The target is Autophagy-related protein 8.

Target sequence: MRSQFKDDFSFEKRKTESQRIREKYPDRIPVICEKVDKSDIAAIDKKKYLVPSDLTVGQFVYVIRKRIKLSPEKAIFIFIDEILPPTAALMSTIYEEHKSEDGFLYITYSGENTFGTVFPF

Starting antibody Fv, numbered sequentially along each chain: VH: EVQLVQSGAEVKKPGASVKVSCKASGYTFTSYYMHWVRQAPGQGLEWIGYINPRSGSTTYRRKFQGRVTMTADTSTSTVYMELSSLRSEDTAVYYCARSIGYYAPLILAYWGQGTLVTVSS VL: DVQVTQSPSSLSASVGDRVTITCRSSQSDDFQPALNFVSWYLHKPGKAPQLLIYETSNRASGVPDRFSGSGSGTDFTLTISSLQPEDFATYYCQQMEISSTTFGQGTKVEIK

All structures here are computed models, and the binding outcomes drawn from them are predictions rather than measurements.

## Round 1: VL 31

VL F31->W is predicted to strengthen binding. The phenylalanine, in CDR-L1, lies among target E17, I21, K48, Y49, L50 and F104, and its backbone hydrogen-bonds to that of target L50. Tryptophan keeps this backbone bond, extends to target P30 and I32, and hydrogen-bonds to target E17. The larger indole probably fills the pocket better while offering an NH to the acid. The edit enters the parent sequence.

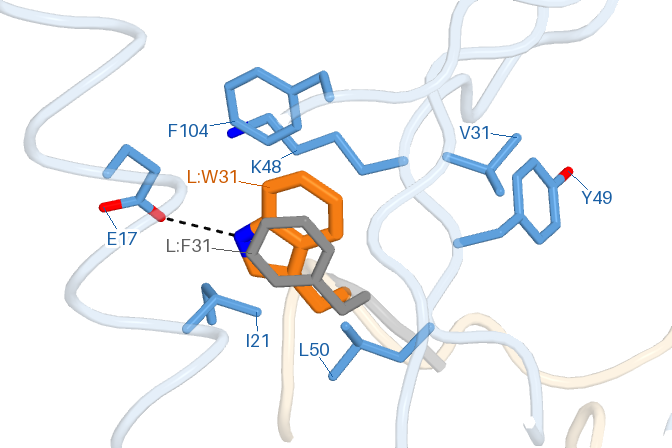
VL F31->W, with the old side chain gray, the new one orange and target residues, including E17, I21 and L50, blue. These views use one predicted model apiece and draw its polar contacts as dashes; the text follows the consensus of the predictions, so the two can differ.

## Round 2: VL 31 and 98

With VL W31->V/I98->F, predicted affinity falls sharply. In the parent sequence, VL W31 fills its pocket and VL I98, in CDR-L3, meets hydrophobic target V51, L55, F60 and V63. The variant cannot be placed reliably on the target, so its contacts are unknown. Valine may be too small or phenylalanine too bulky, but their effects cannot be separated. Neither edit is kept.

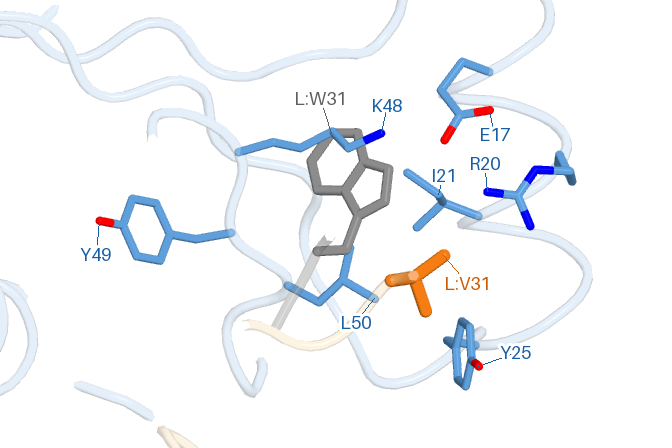
VL W31->V near target E17, I21, Y25 and L50.

## Round 3: VL 99

The VL S99->L variant is predicted to bind much more weakly. Serine, in CDR-L3, hydrogen-bonds to target R28 and rests against target P52. Leucine adds contact with target L55 but cannot make the hydrogen bond, and VH N52, VL N36 and VL F37 lose contacts too. The extra bulk may shift the binder, and serine stays.

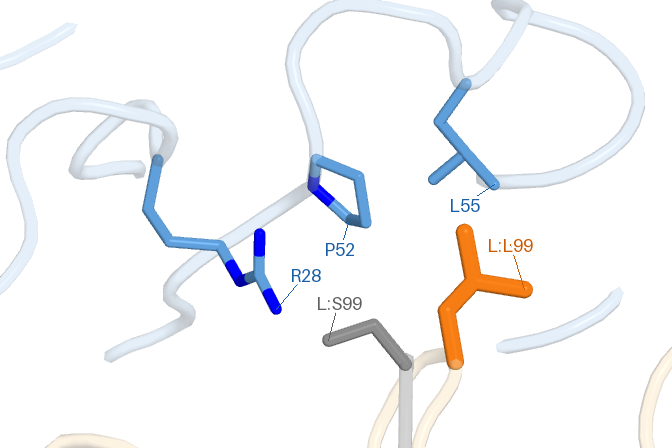
VL S99->L beside target R28, P52 and L55.

## Round 4: VH 102

VH Y102->L is predicted to weaken binding. This CDR-H3 tyrosine lies against target T56 and Q59 and hydrogen-bonds to the threonine. Leucine retains only the backbone hydrogen bond to target Q59, suggesting that a branched side chain covers this surface less well than a flat ring. The parent sequence is unchanged.

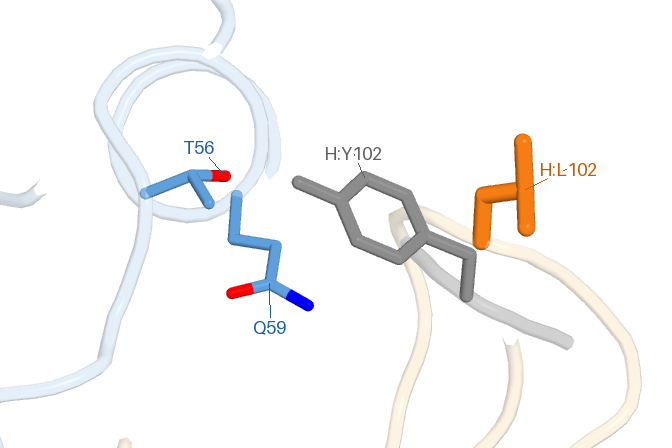
VH Y102->L with target T56 and Q59.

## Round 5: VH 103

After VH Y103->F, predicted affinity is about the same. Without its hydroxyl, the ring still touches target G58 and Y62 but no longer target Q59. That contact appears to contribute little, and tyrosine is retained.

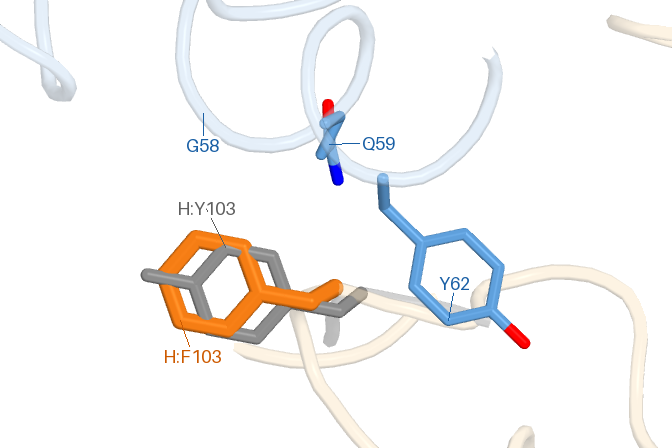
VH Y103->F with target G58, Q59 and Y62.

## Round 6: VL 28 and 30

Predicted affinity rises with VL S28->E/D30->E. In CDR-L1, VL S28 has no lasting target contact, whereas glutamate forms a salt bridge with target R67. VL E30 preserves the aspartate's salt bridge to target K48 and also lies against that lysine, although it approaches the like charge of target E17. VH N52 and S57 lose some contact with target D54. Long acidic side chains plausibly suit these basic neighbors, but this round alone cannot apportion the gain. Both edits join the parent sequence.

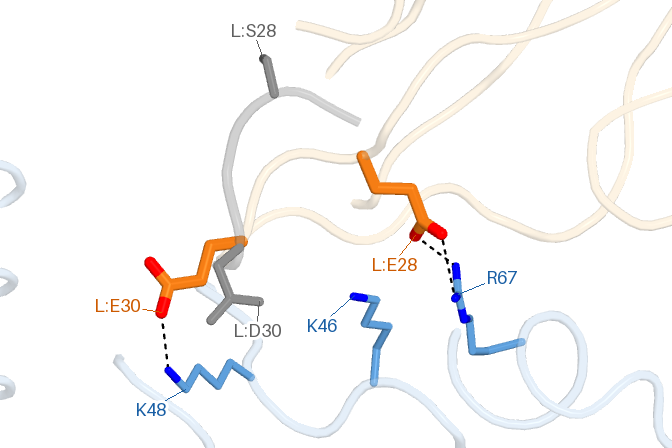
VL S28->E/D30->E among target K46, K48 and R67.

## Round 7: VH 57

VH S57->R lowers predicted affinity. The CDR-H2 serine hydrogen-bonds to target D54. Arginine touches that aspartate without forming a salt bridge and hydrogen-bonds to target S53 instead. It may be too long to pair well with so close an acid, and the edit is dropped.

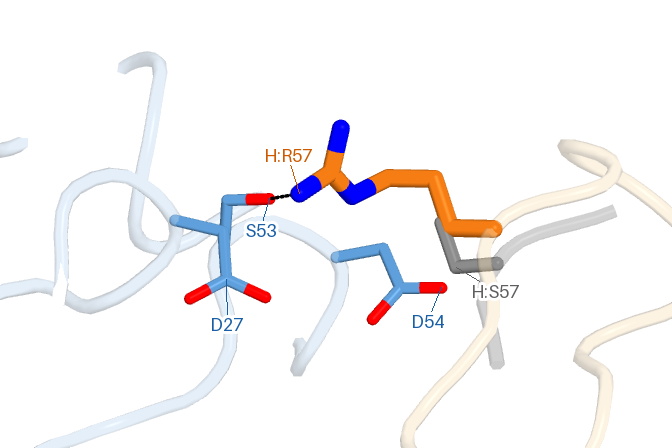
VH S57->R near target D27, S53 and D54.

## Round 8: VH 59 and 102

The VH T59->W/Y102->Q variant is predicted to bind more weakly. VH T59 only grazes target R28, while tryptophan settles against it. Glutamine at VH 102 keeps just the backbone bond to target Q59, as leucine does in round 4. Losing the ring is therefore a plausible cost, though the tryptophan's own effect is unknown. Neither edit is carried forward.

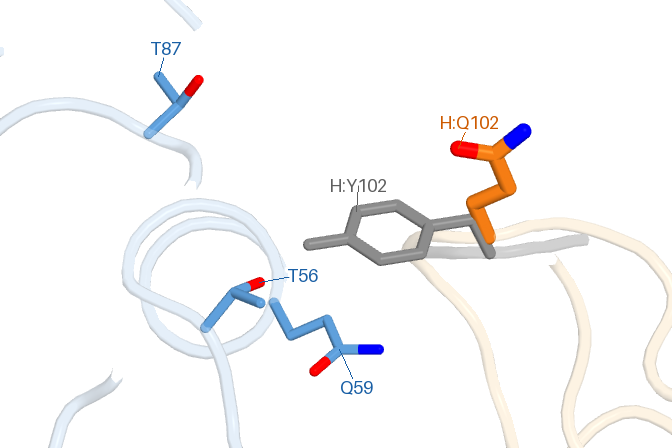
VH Y102->Q with target T56, Q59 and T87.

## Round 9: VL 30

With VL E30->D, predicted affinity is lower. Aspartate still forms the salt bridge to target K48 and avoids target E17, but it loses the snug contact with the lysine. Glutamate's extra methylene seems to outweigh any repulsion, which supports a role for VL E30 in round 6. Glutamate stays.

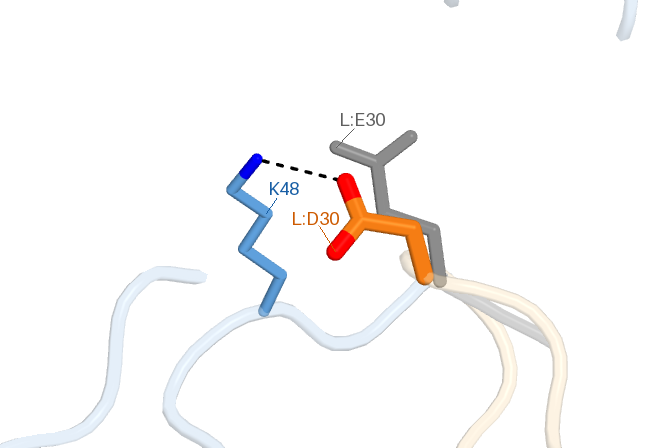
VL E30->D beside target K48.

## Round 10: VL 37

The VL F37->V variant is predicted to bind more tightly. Phenylalanine, in CDR-L1, touches Y62 and K66 on a target helix. Valine touches only the lysine, which VL L35 now reaches as well. A smaller side chain may let the loop settle against the helix. The parent sequence takes this edit.

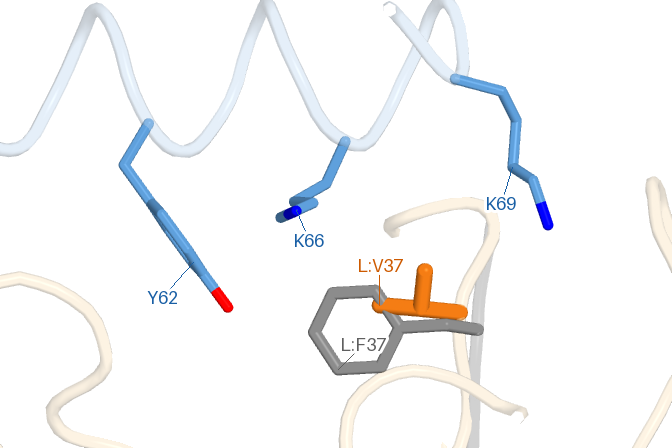
VL F37->V near target Y62, K66 and K69.

## Round 11: VL 28

VL E28->D leaves predicted affinity essentially unchanged. The shorter acid loses the salt bridge to target R67, while VH S57 gains a hydrogen bond to target D54. Either the bridge is worth little or the new bond offsets its loss. Together with round 9, this points to VL E30 as the more useful glutamate. The parent sequence keeps VL E28.

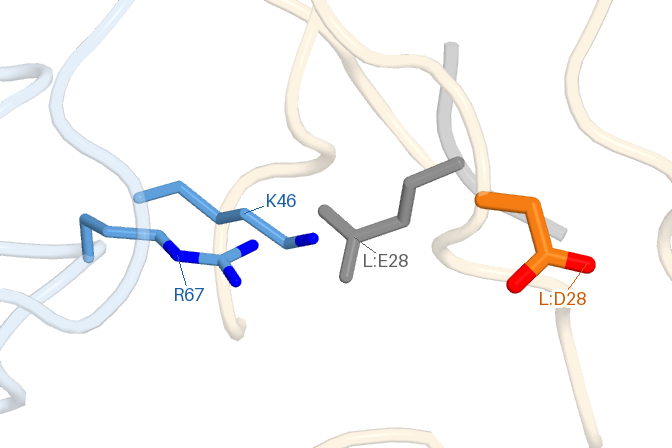
VL E28->D with target K46 and R67.

## Round 12: VL 31

VL W31->D is predicted to weaken binding greatly. Aspartate forms salt bridges with target R20 and K48 and still touches target L50, but it gives up most of the pocket and the backbone hydrogen bond. It also puts a negative charge near target E17. Charge pairing apparently cannot replace a buried aromatic ring, and tryptophan remains.

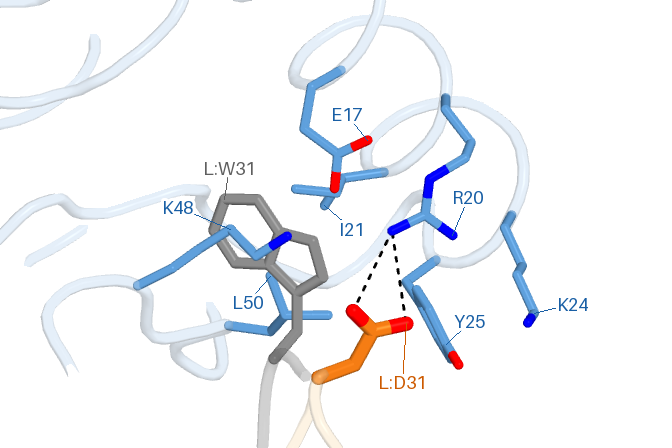
VL W31->D among target E17, R20, I21, K48 and L50.

## Round 13: VH 103

Predicted affinity holds steady with VH Y103->E. Glutamate keeps contact with target G58 but not target Q59 or Y62, and VH Y33 gains a hydrogen bond to target Q59. As in round 5, the position appears tolerant, here even of losing its ring. The edit is not adopted.

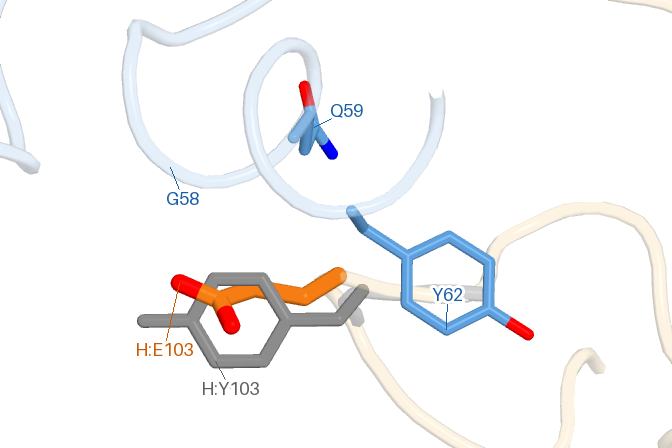
VH Y103->E beside target G58, Q59 and Y62.

## Round 14: VH 102

The VH Y102->F variant is predicted to bind about as tightly as the parent sequence. Phenylalanine loses the hydrogen bond to target T56 but, unlike leucine or glutamine, still lies against target T56 and Q59. The ring thus seems more important than the hydroxyl, although a new bond from VH Y33 to target Q59 may compensate. Tyrosine is kept.

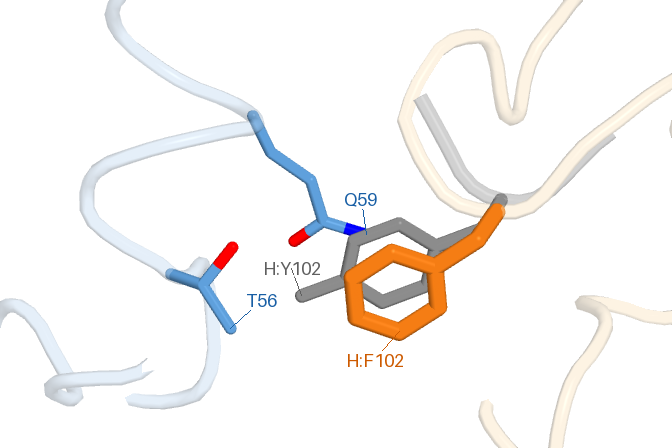
VH Y102->F with target T56 and Q59.

## Round 15: VL 34

With VL A34->E, predicted affinity is far lower. The backbone of this CDR-L1 alanine hydrogen-bonds to target R67. Glutamate makes no persistent contact despite that nearby positive charge, and VL I98 loses touch with target F60 and V63. The larger side chain probably disturbs how the light chain sits, and alanine stays.

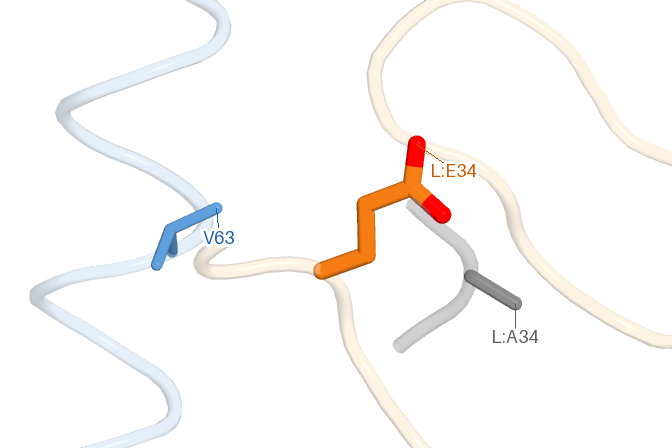
VL A34->E near target V63, with the old binder superimposed on the new pose.

## Round 16: VL 33 and 35

VL P33->T/L35->P is predicted to weaken binding severely. VL P33 nestles against target K46, Y49 and R67, which threonine merely brushes. VL L35 covers target Y62, V63 and K66, whereas proline there finds no stable partner. VL N36 also loses its hydrogen bond to the backbone of target R67. Because proline restricts the backbone, removing one and adding another may reshape the loop, though neither edit can be blamed alone. Both are discarded.

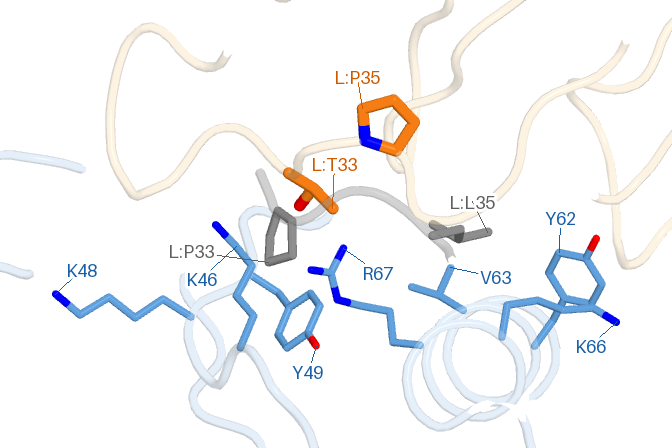
VL P33->T/L35->P with target K46, Y49, Y62, V63, K66 and R67.

## Round 17: VL 37

Predicted affinity falls with VL V37->Y. Tyrosine touches target K66 as valine does, but VL L35 loses that lysine and VL P33 loses target R67. This agrees with round 10: an aromatic ring here seems to hinder its neighbors. Valine is retained.

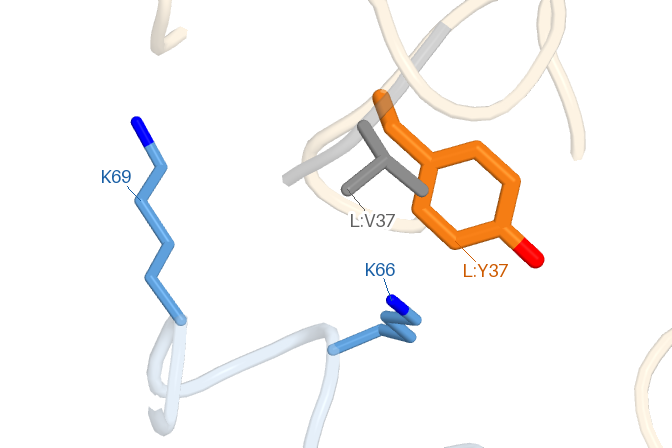
VL V37->Y beside target K66 and K69.

## The resulting design

The best design of the series carries VL S28->E/D30->E/F31->W/F37->V with VH unchanged. It is predicted to bind far more tightly than the starting design, and its interface is modeled with confidence.

Final sequence: VH: EVQLVQSGAEVKKPGASVKVSCKASGYTFTSYYMHWVRQAPGQGLEWIGYINPRSGSTTYRRKFQGRVTMTADTSTSTVYMELSSLRSEDTAVYYCARSIGYYAPLILAYWGQGTLVTVSS VL: DVQVTQSPSSLSASVGDRVTITCRSSQEDEWQPALNVVSWYLHKPGKAPQLLIYETSNRASGVPDRFSGSGSGTDFTLTISSLQPEDFATYYCQQMEISSTTFGQGTKVEIK

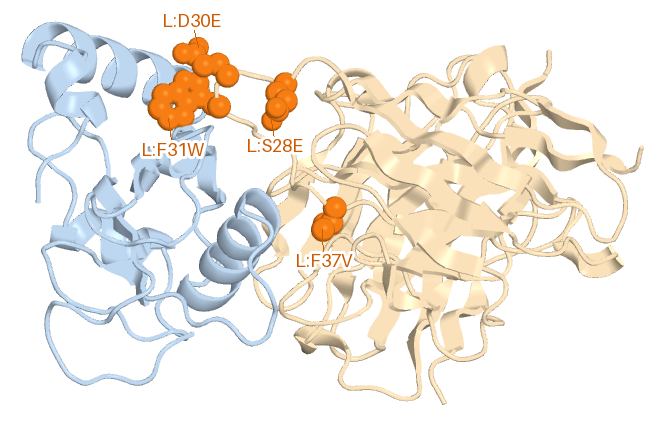
The whole final complex, with the target pale blue, the binder pale orange and side chains that differ from the start as orange spheres.

The predictions favor an interface built around CDR-L1. VL 31 calls for a large aromatic side chain, preferably tryptophan, in the pocket lined by target I21, P30, L50 and F104. Around it, the models prefer glutamate at VL 30 against target K48, compact valine at VL 37, and an intact VL P33, A34 and L35. In CDR-L3, VL I98 covers the hydrophobic patch at target F60 and V63, and small, polar VL S99 suits target R28. On the heavy chain, the predictions favor a ring at VH 102 and serine over arginine at VH 57. VH 103 is permissive, and VL 28 accepts either acid.

The changes to avoid, by the same predictions, are a small or acidic residue at VL 31, glutamate at VL 34, leucine at VL 99, an aromatic ring at VL 37, and moving the proline within CDR-L1.